# Fitting a nanobody to Binding partner of ACD11 1

The starting design is a 124-residue nanobody that rests all three of its binding loops (CDRs) against a largely helical patch of a flowering-plant protein, Binding partner of ACD11 1. Every structure here is predicted, and every binding outcome is inferred from those predictions rather than measured.

Target sequence: MSVTTVKVSNVSLSAPEQHVEGYFSFSGEIEYVEMRSGDESSKIAYVTFKDSQGADNALLLSDAKIDGQSVVIAAATDYQLPPAASDPQESAGGSRSALQKVFSKRLQRKQEILA

Starting nanobody: QVQLVESGGGLVQAGGSLTLSCVASGRTDSLNIMGWFRQAPGKEREFVAAILLSAPITNYADSVKGRFTISRDDAKNTVYLQMNSLKPEETAVYYCAAKESDYWRPSEDSFDYWGQGTQVTVSS

Predicted complex (target, then binder):
């Protein structure tokens, strides 16, 4: 069972996505980062690596801190990567709206290939 | 205060091997990452390899994967770069670098401490 995504809990509300990405870039090449609400004082990040080696490396990190706040890293066995994010396309993105457009284009390209 | 001292540079023929060493001294218990950069004449300093000091994790530039191996000896506060199958294009000054921050980018402005560099010359 090869896991490519890790769930990062207790992320500071003030930590931008870029700091999460920067922290985990050492572990491996990152395919996608999704930020979600956590509890009232924290948020959650799902970090998807290009391969399972990145996720395996991330799970070896001990005492992880992002912006000085301790985080918990676990395998994301219940995470489902949006179909567009798993199949790189020629589309561009920079905002959450742009990310949704990228996901749609990746799905469309996959369907074209299957024809 | 952290001091980094590189050694092991020199002249080697293409296809040959060389091992670089970097000894860290001073307040080394605050370091999280050590690594190597290189700078060829007229070019920007570029990332080569890095090793995390708290876990068995390494990171390599694509151009050296499979040929270079970074390792460490914690008892000696030393990091090594084993360079195999060297190419003339890899002639450069190689710099040891270290950082305390838990934030990572493979760029020189991400690192806090630097050695003075050691010359590696790969002859054809």
């Amino acid at each position: 069972m090869s896991v490519t995504t890790v769930k990062v809990s207790n992320v500071s509300l003030s930590a931008p996505e870029q700091h999460v990405e920067g922290y985990f870039s050492f572990s491996g090449e990152i395919e996608y980062v999704e930020m979600r609400s956590g509890d009232e004082s924290s948020k959650i990040a799902y970090v998807t690596f290009k391969d399972s080696q990145g996720a395996d490396n991330a799970l070896l990190l001990s005492d992880a801190k992002i912006d000085g706040q301790s985080v918990v890293i676990a395998a994301a066995t219940d995470y489902q990567l949006p179909p567009a994010a798993s199949d790189p396309q020629e589309s561009a993105g920079g905002s959450r709206s742009a990310l949704q457009k990228v996901f749609s284009k990746r799905l469309q390209r996959k369907q074209e290939i299957l024809a | 205060q952290v001091q980094l001292v590189e050694s092991g540079g020199g002249l080697v023929q293409a296809g040959g091997s060389l091992t670089l060493s970097c000894v860290a001294s001073g307040r080394t218990d605050s370091l999280n990452i050590m690594g190597w950069f290189r700078q060829a004449p007229g070019k920007e300093r570029e990332f080569v390899a890095a090793i995390l000091l708290s876990a068995p994790i390494t990171n390599y530039a694509d151009s050296v994967k499979g040929r270079f191996t970074i390792s460490r000896d914690d008892a000696k506060n030393t990091v090594y770069l084993q360079m195999n199958s060297l190419k003339p294009e890899e002639t450069a000054v190689y710099y040891c670098a270290a950082k305390e921050s838990d934030y990572w980018r493979p760029s020189e402005d991400s690192f806090d401490y630097w050695g003075q560099g050691t010359q590696v010359t790969v002859s054809s």

Numbering runs sequentially along each chain, without an antibody scheme. The interface centres on the target's Phe26, which is surrounded by the binder's Ile33 (CDR1), Ala50, Leu52, Ile57 and Asn59 (CDR2), and Trp104 (CDR3). CDR2 also reaches the target's Asn57, Leu60 and Leu61, while CDR3 lies along its Gly22, Tyr23 and Ser25.

A script picks the mutations, all in the binder. Each mutant is built from, and compared with, the best design so far, called the template.

## CDR2 and the patch around Phe26

Binder Leu52 leans on target Phe26. How does Leu52Met fare against the template? It is predicted to fare better, and becomes the new template. The pose shifts, and Met52 touches the target's Leu61 as well as Phe26. Its longer, more flexible side chain probably helps it bridge the two hydrophobic residues.

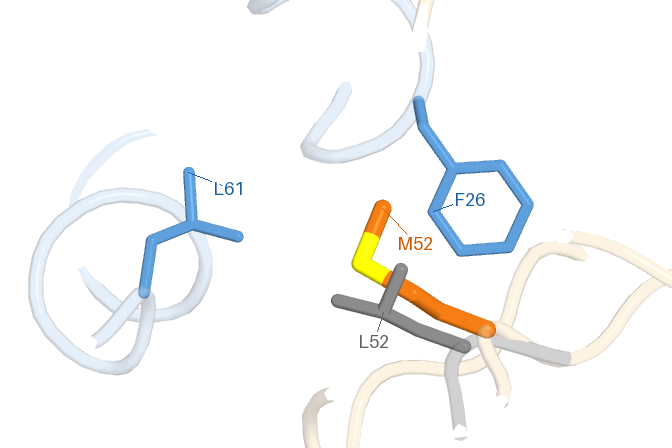
Leu52Met beside target Phe26 and Leu61, with the old side chain in gray, the new one in orange and target residues in blue. Each close-up shows one of several predicted models, with close polar atoms joined by dashes; the text counts only contacts that most of the models share.

Binder Ile57 contacts the target's Phe26, Asn57, Leu60 and Leu61. Does Ile57Val still hold on as well? Yes, about as well in the prediction, so the template keeps isoleucine. The pose shifts and the shorter valine gives up Leu61, a contact that seems dispensable at this position.

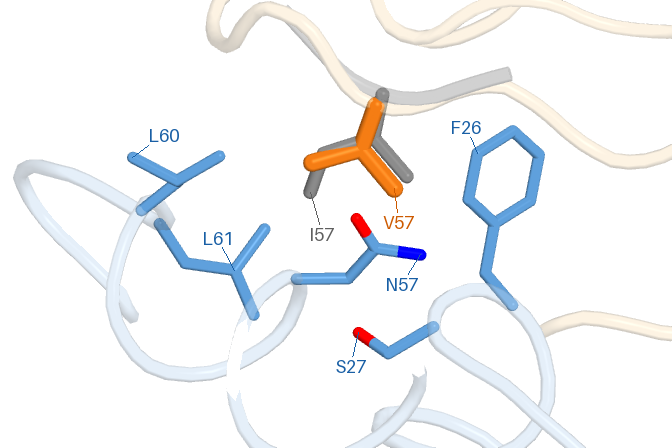
Ile57Val with target Phe26, Asn57, Leu60 and Leu61.

Binder Ala50 sits against target Phe26, whereas Pro106 in CDR3 has no consistent partner. What is the predicted consequence of Ala50Pro with Pro106Arg? Decline, and a steep one. No reliable pose emerges. Adding one proline and removing another could alter the backbone in both places, so neither mutation can be singled out.

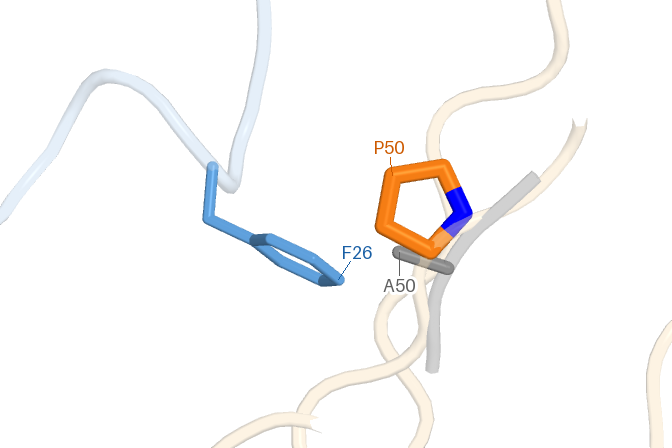
Ala50Pro near target Phe26, overlaid on the template's pose.

Binder Pro56 only grazes target Leu60. Imagine changing nothing but Pro56Glu: how would affinity compare? Predicted affinity is far lower, and the binder's placement becomes uncertain. So slight a contact hardly explains this. Proline may shape the loop, or a charge may be unwelcome beside the leucine.

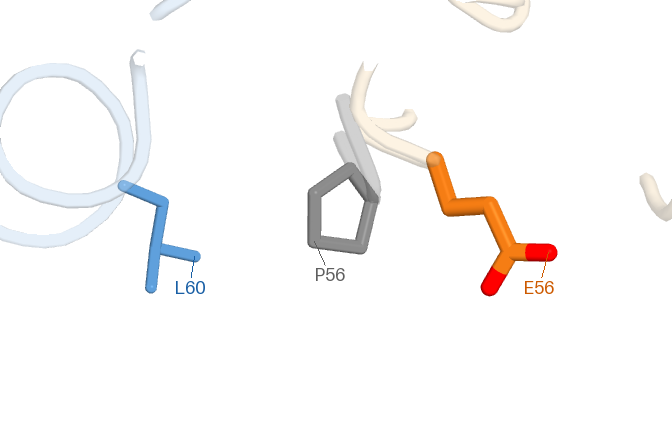
Pro56Glu near target Leu60, overlaid on the template's pose.

Binder Ile57 spans the hydrophobic patch, while Asp102 touches target Tyr23 and Tyr103 now meets target His19 and Gly22. Do Ile57Phe, Asp102Asn and Tyr103Lys together give the target a stronger partner? No, a much weaker one is predicted, without a dependable pose. Crowding at 57, the lost charge at 102 or the lost ring at 103 could each contribute.

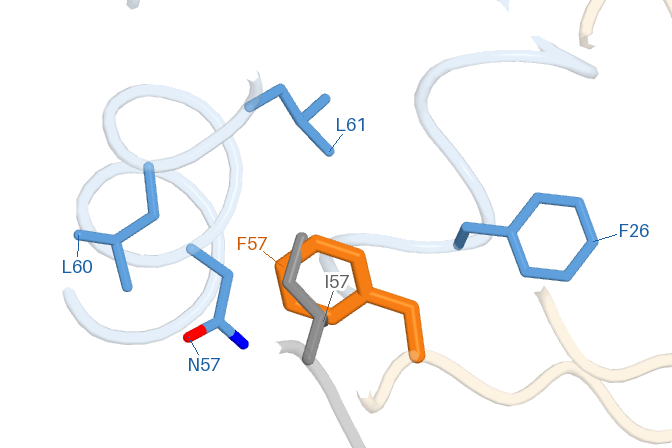
Ile57Phe among target Phe26, Asn57, Leu60 and Leu61.

## CDR3 and CDR1 along the helix

Binder Tyr103 lies over the target's His19 and Gly22. Is Tyr103Phe better, worse or the same for binding? Better, in the prediction, and it is carried forward. The pose shifts, leaving Phe103 against Gly22. Glycine exposes a flat spot on a helix that probably suits a ring, though the contacts do not show why dropping the hydroxyl helps.

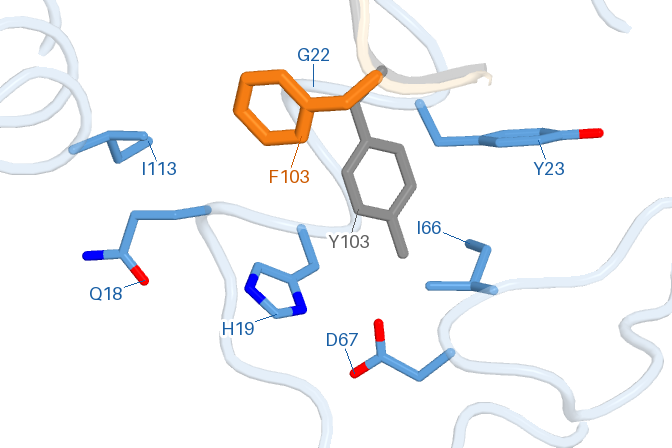
Tyr103Phe with target His19, Gly22 and Tyr23.

Binder Ile33 touches target Phe26, and binder Arg105 makes no lasting contact. How does Ile33Val with Arg105Lys fare? It is predicted to fare far worse, with no settled pose. Both changes are conservative, and this pair alone cannot show which matters.

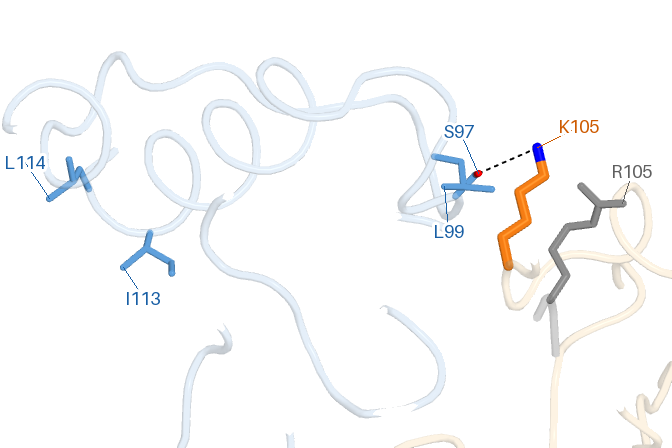
Arg105Lys with target Ser97, Leu99, Ile113 and Leu114.

The binder's Ile33 and Met52 share target Phe26, with Met52 also reaching Leu61, and its Asp102 meets target Tyr23. Does a mutant with Ile33Val, Met52Leu and Asp102Ile hold on as well as the template? No, its modelled hold is much poorer and its position unclear. Reversing the earlier gain at 52 may contribute, but the three effects cannot be separated.

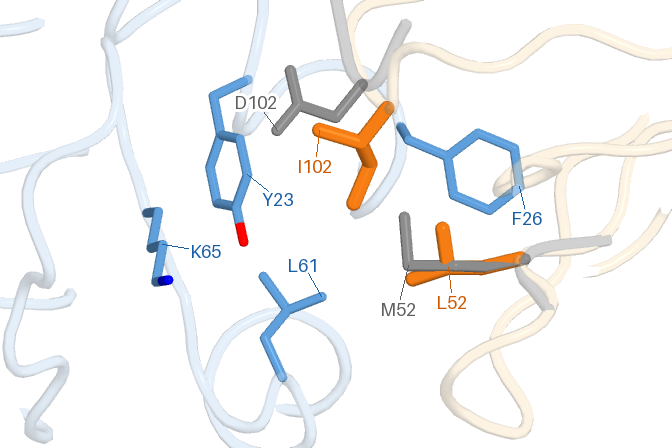
Asp102Ile and Met52Leu with target Tyr23, Phe26, Leu61 and Lys65, overlaid on the template's pose.

## The Leu61 loop and the neighbouring helix

Binder Ala55 touches target Leu61, while binder Arg105 has no regular partner. What, is the predicted effect of Ala55Tyr with Arg105Lys? Improvement, and both join the template. Tyr55 covers the target's Leu60 and Leu61 and hydrogen-bonds to the backbone of its Asp63. Lys105 gains no stable contact, so tyrosine is the likelier cause, although it is not tested alone.

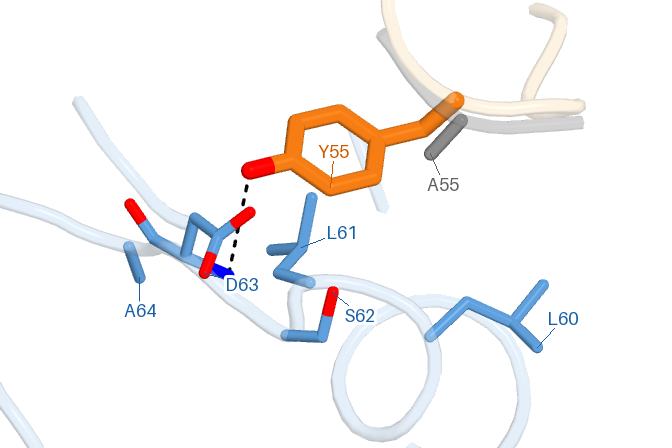
Ala55Tyr beside target Leu60, Leu61 and Asp63.

Binder Ile33 still rests on target Phe26. Suppose the only change is Ile33Val: how would affinity compare? Computed affinity is far lower. Val33 still touches Phe26, so the contacts do not explain the drop. A side chain one carbon smaller may fit more loosely in this particular template.

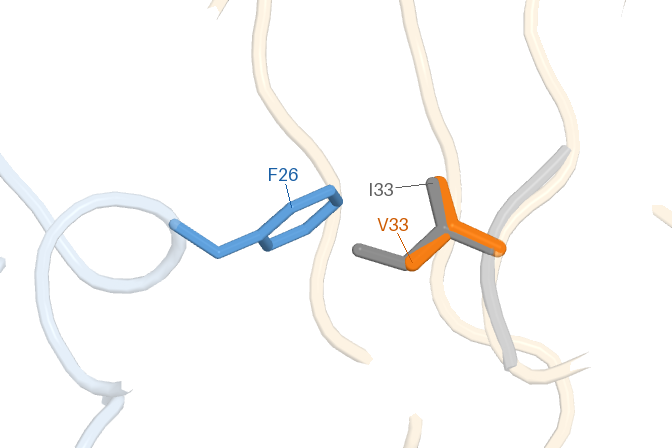
Ile33Val beside target Phe26, with the template overlaid on the mutant's pose.

In this template, binder Phe103 covers target His19 and Gly22. Does Phe103Asp make a stronger partner? No, the prediction is a far weaker one, with no trustworthy pose. A small, charged aspartate probably cannot replace the broad face of a ring, and it is costly to shield from water.

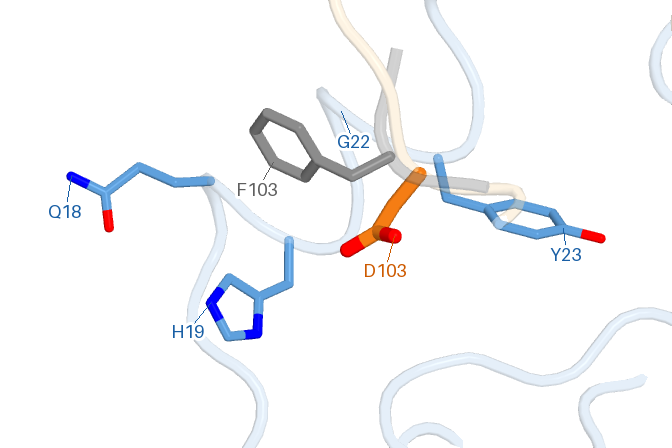
Phe103Asp near target His19, Gly22 and Tyr23, overlaid on the template's pose.

Binder Tyr55 engages target Leu60, Leu61 and Asp63, and binder Asp102 meets target Tyr23. Is Tyr55Phe with Asp102Glu better, worse or the same? Much worse, by prediction. Glu102 keeps Tyr23, but Phe55 retains only Leu61. Losing the hydroxyl and its hydrogen bond is a plausible cause, though the glutamate may share the responsibility.

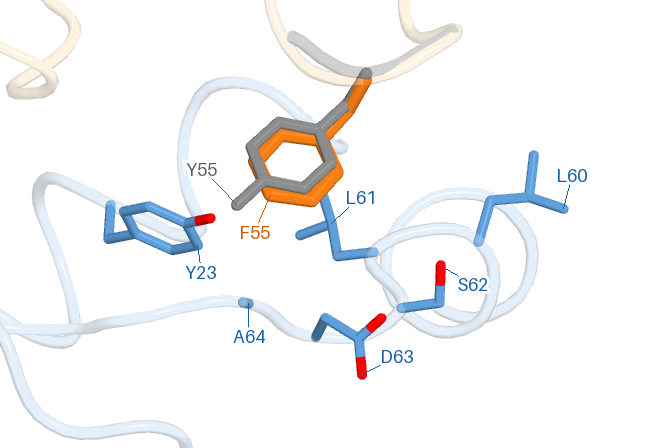
Tyr55Phe with target Leu60, Leu61 and Asp63, with the template overlaid on the mutant's pose.

## The pocket that holds Phe26

Binder Ala50 offers just a methyl group to target Phe26. How does Ala50Ile fare? Far worse in the model, which finds no convincing pose. As with the proline mutant, the larger residue may take up room that the target's ring needs.

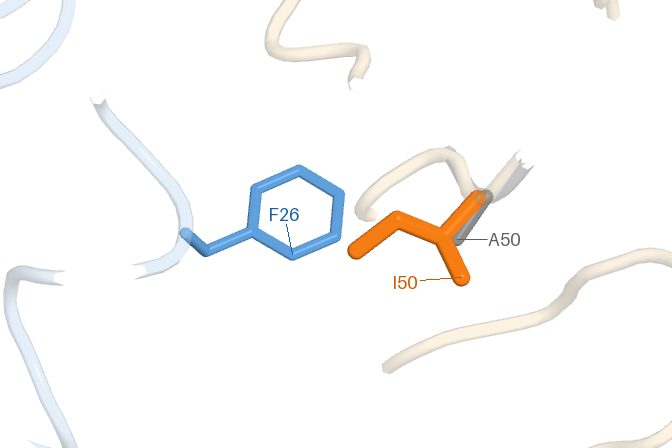
Ala50Ile beside target Phe26, overlaid on the template's pose.

Binder Met52 bridges target Phe26 and Leu61. Does Met52Leu hold on as well? No, it is predicted to hold on far less well, and its pose is uncertain. This agrees with the first mutant and suggests that methionine's unbranched reach matters here.

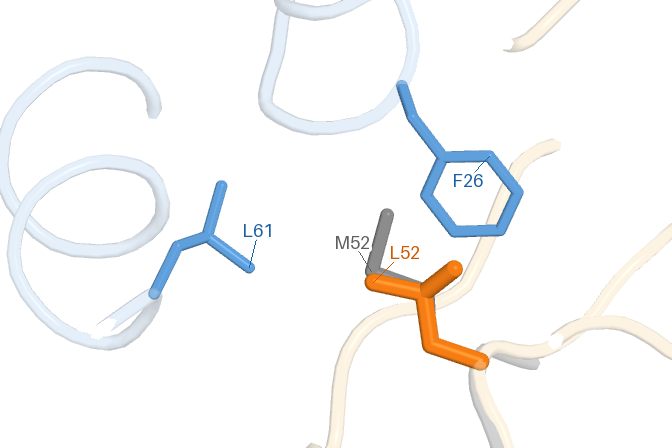
Met52Leu with target Phe26 and Leu61.

Binder Ile57 nestles among target Phe26, Asn57, Leu60 and Leu61, while binder Asp102 adjoins target Tyr23. What verdict describes the expected effect of Ile57Leu with Asp102Tyr? Decline, by a wide margin. The binder cannot be placed reliably. Either the different branching at 57 or the bulky ring at 102 might spoil the fit.

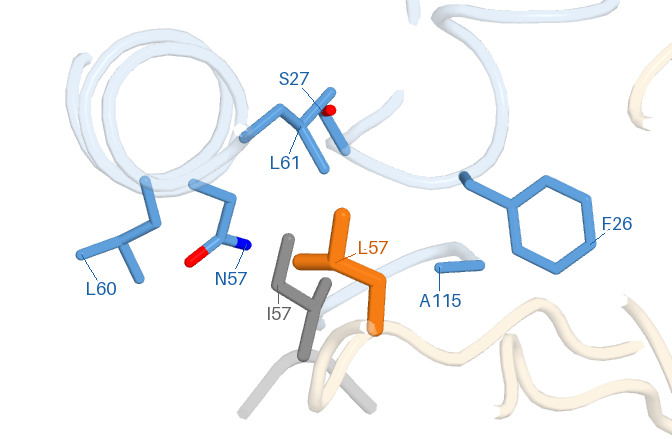
Ile57Leu among target Phe26, Asn57, Leu60 and Leu61.

Binder Asn59 touches target Phe26 and hydrogen-bonds to its backbone. Binder Trp104 lies against target Ser25 and Phe26, with its own backbone bonding to Gly22 and Ser25. Picture Asn59Tyr together with Trp104Val: how would affinity compare? It is predicted to be much lower, with no clear pose. The pair probably removes both a polar anchor and a large wall of the pocket.

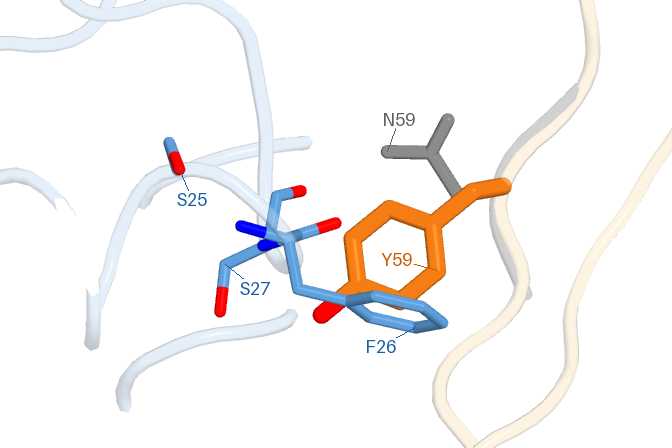
Asn59Tyr near target Ser25, Phe26 and Ser27, overlaid on the template's pose.

## CDR3 beside Gly22 and Tyr23

The binder's Ile33 and Asp102 touch target Phe26 and Tyr23 respectively, and its Ser110 has no persistent contact. Do Ile33Val, Asp102Glu and Ser110Gly give the target a stronger partner? Yes, a stronger one is predicted, and all three enter the template. Val33 keeps Phe26, and Gly110 makes no lasting contact. Glu102 keeps Tyr23 and hydrogen-bonds to the backbone of target Asp67, despite the nearby like charge. Binder Phe103 also gains Tyr23.

Context clearly matters, since Ile33Val does badly alone and Asp102Glu does badly alongside Tyr55Phe. Glycine may let CDR3 settle so that the longer glutamate finds its bond, but no mutant isolates this.

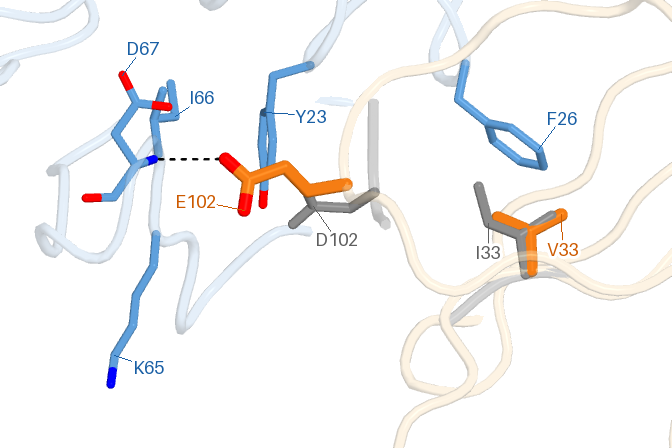
Asp102Glu and Ile33Val with target Tyr23, Phe26 and Asp67.

Binder Trp104 rests on target Ser25 and Phe26 and shares a backbone hydrogen bond with Gly22. Is Trp104Glu better, worse or the same? Far worse in the prediction, which yields no credible pose. Glutamate could in principle make the same backbone bond, so trading the large ring for a charge is the likely problem.

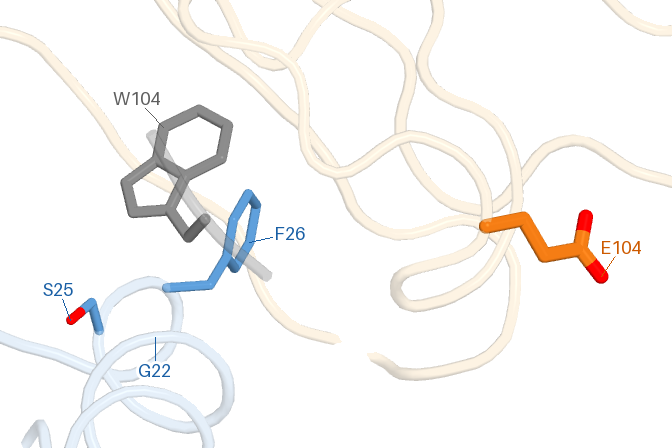
Trp104Glu with target Gly22, Ser25 and Phe26, overlaid on the template's pose.

Binder Phe103 now spans target His19, Gly22 and Tyr23. How does Phe103Asp fare in this setting? It is again predicted to fare far worse, with no well-defined pose. This stretch of helix appears to favor a ring over a charge in both templates.

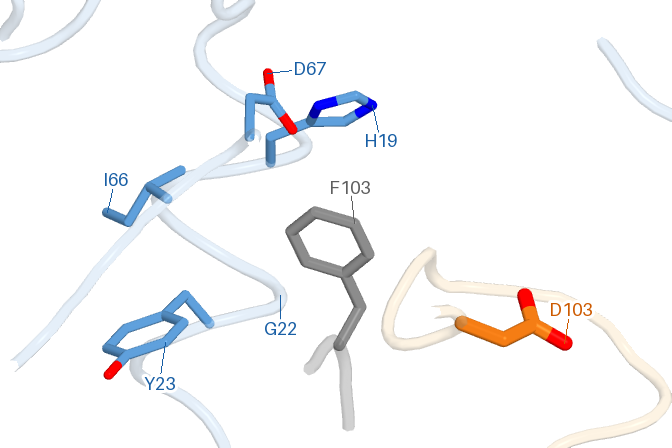
Phe103Asp with target His19, Gly22, Tyr23 and Asp67, overlaid on the template's pose.

## The whole interface

The best design carries Ile33Val, Leu52Met, Ala55Tyr, Asp102Glu, Tyr103Phe, Arg105Lys and Ser110Gly. It is predicted to bind far better than the starting nanobody, and its interface is modelled with confidence.

Final sequence: QVQLVESGGGLVQAGGSLTLSCVASGRTDSLNVMGWFRQAPGKEREFVAAIMLSYPITNYADSVKGRFTISRDDAKNTVYLQMNSLKPEETAVYYCAAKESEFWKPSEDGFDYWGQGTQVTVSS

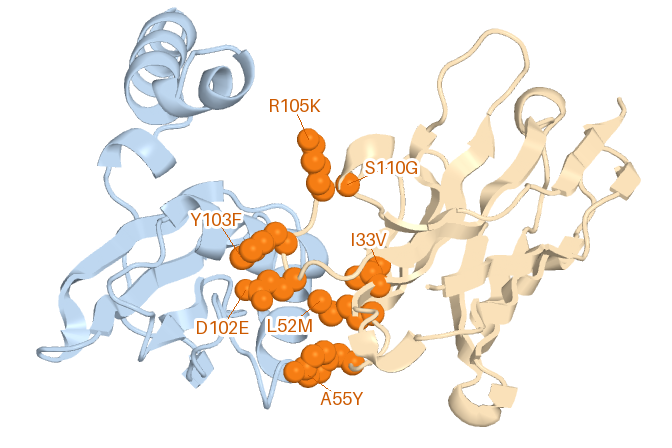
The final complex, with the target in pale blue, the binder in pale orange and side chains that differ from the start as orange spheres.

Above all, the predictions favor a close-fitting, mostly hydrophobic pocket for the target's Phe26. The binder builds it from a small Ala50, a flexible Met52, isoleucine or valine at 57 and a large aromatic Trp104, with Asn59 bonding to the target's backbone. Position 33 takes a branched hydrophobic residue, but valine is favored only alongside Glu102 and Gly110.

On one flank, the predictions favor binder Tyr55 over the target's Leu60 and Leu61, although its hydrogen bond to Asp63 is absent from the final model. On the other, they favor binder Phe103 over target Gly22, and an acidic residue at 102 beside target Tyr23.

The changes to avoid in the binder, by these predictions, are bulk at 50, leucine at 52, glutamate in place of Pro56, and charged residues in place of the rings at 103 and 104.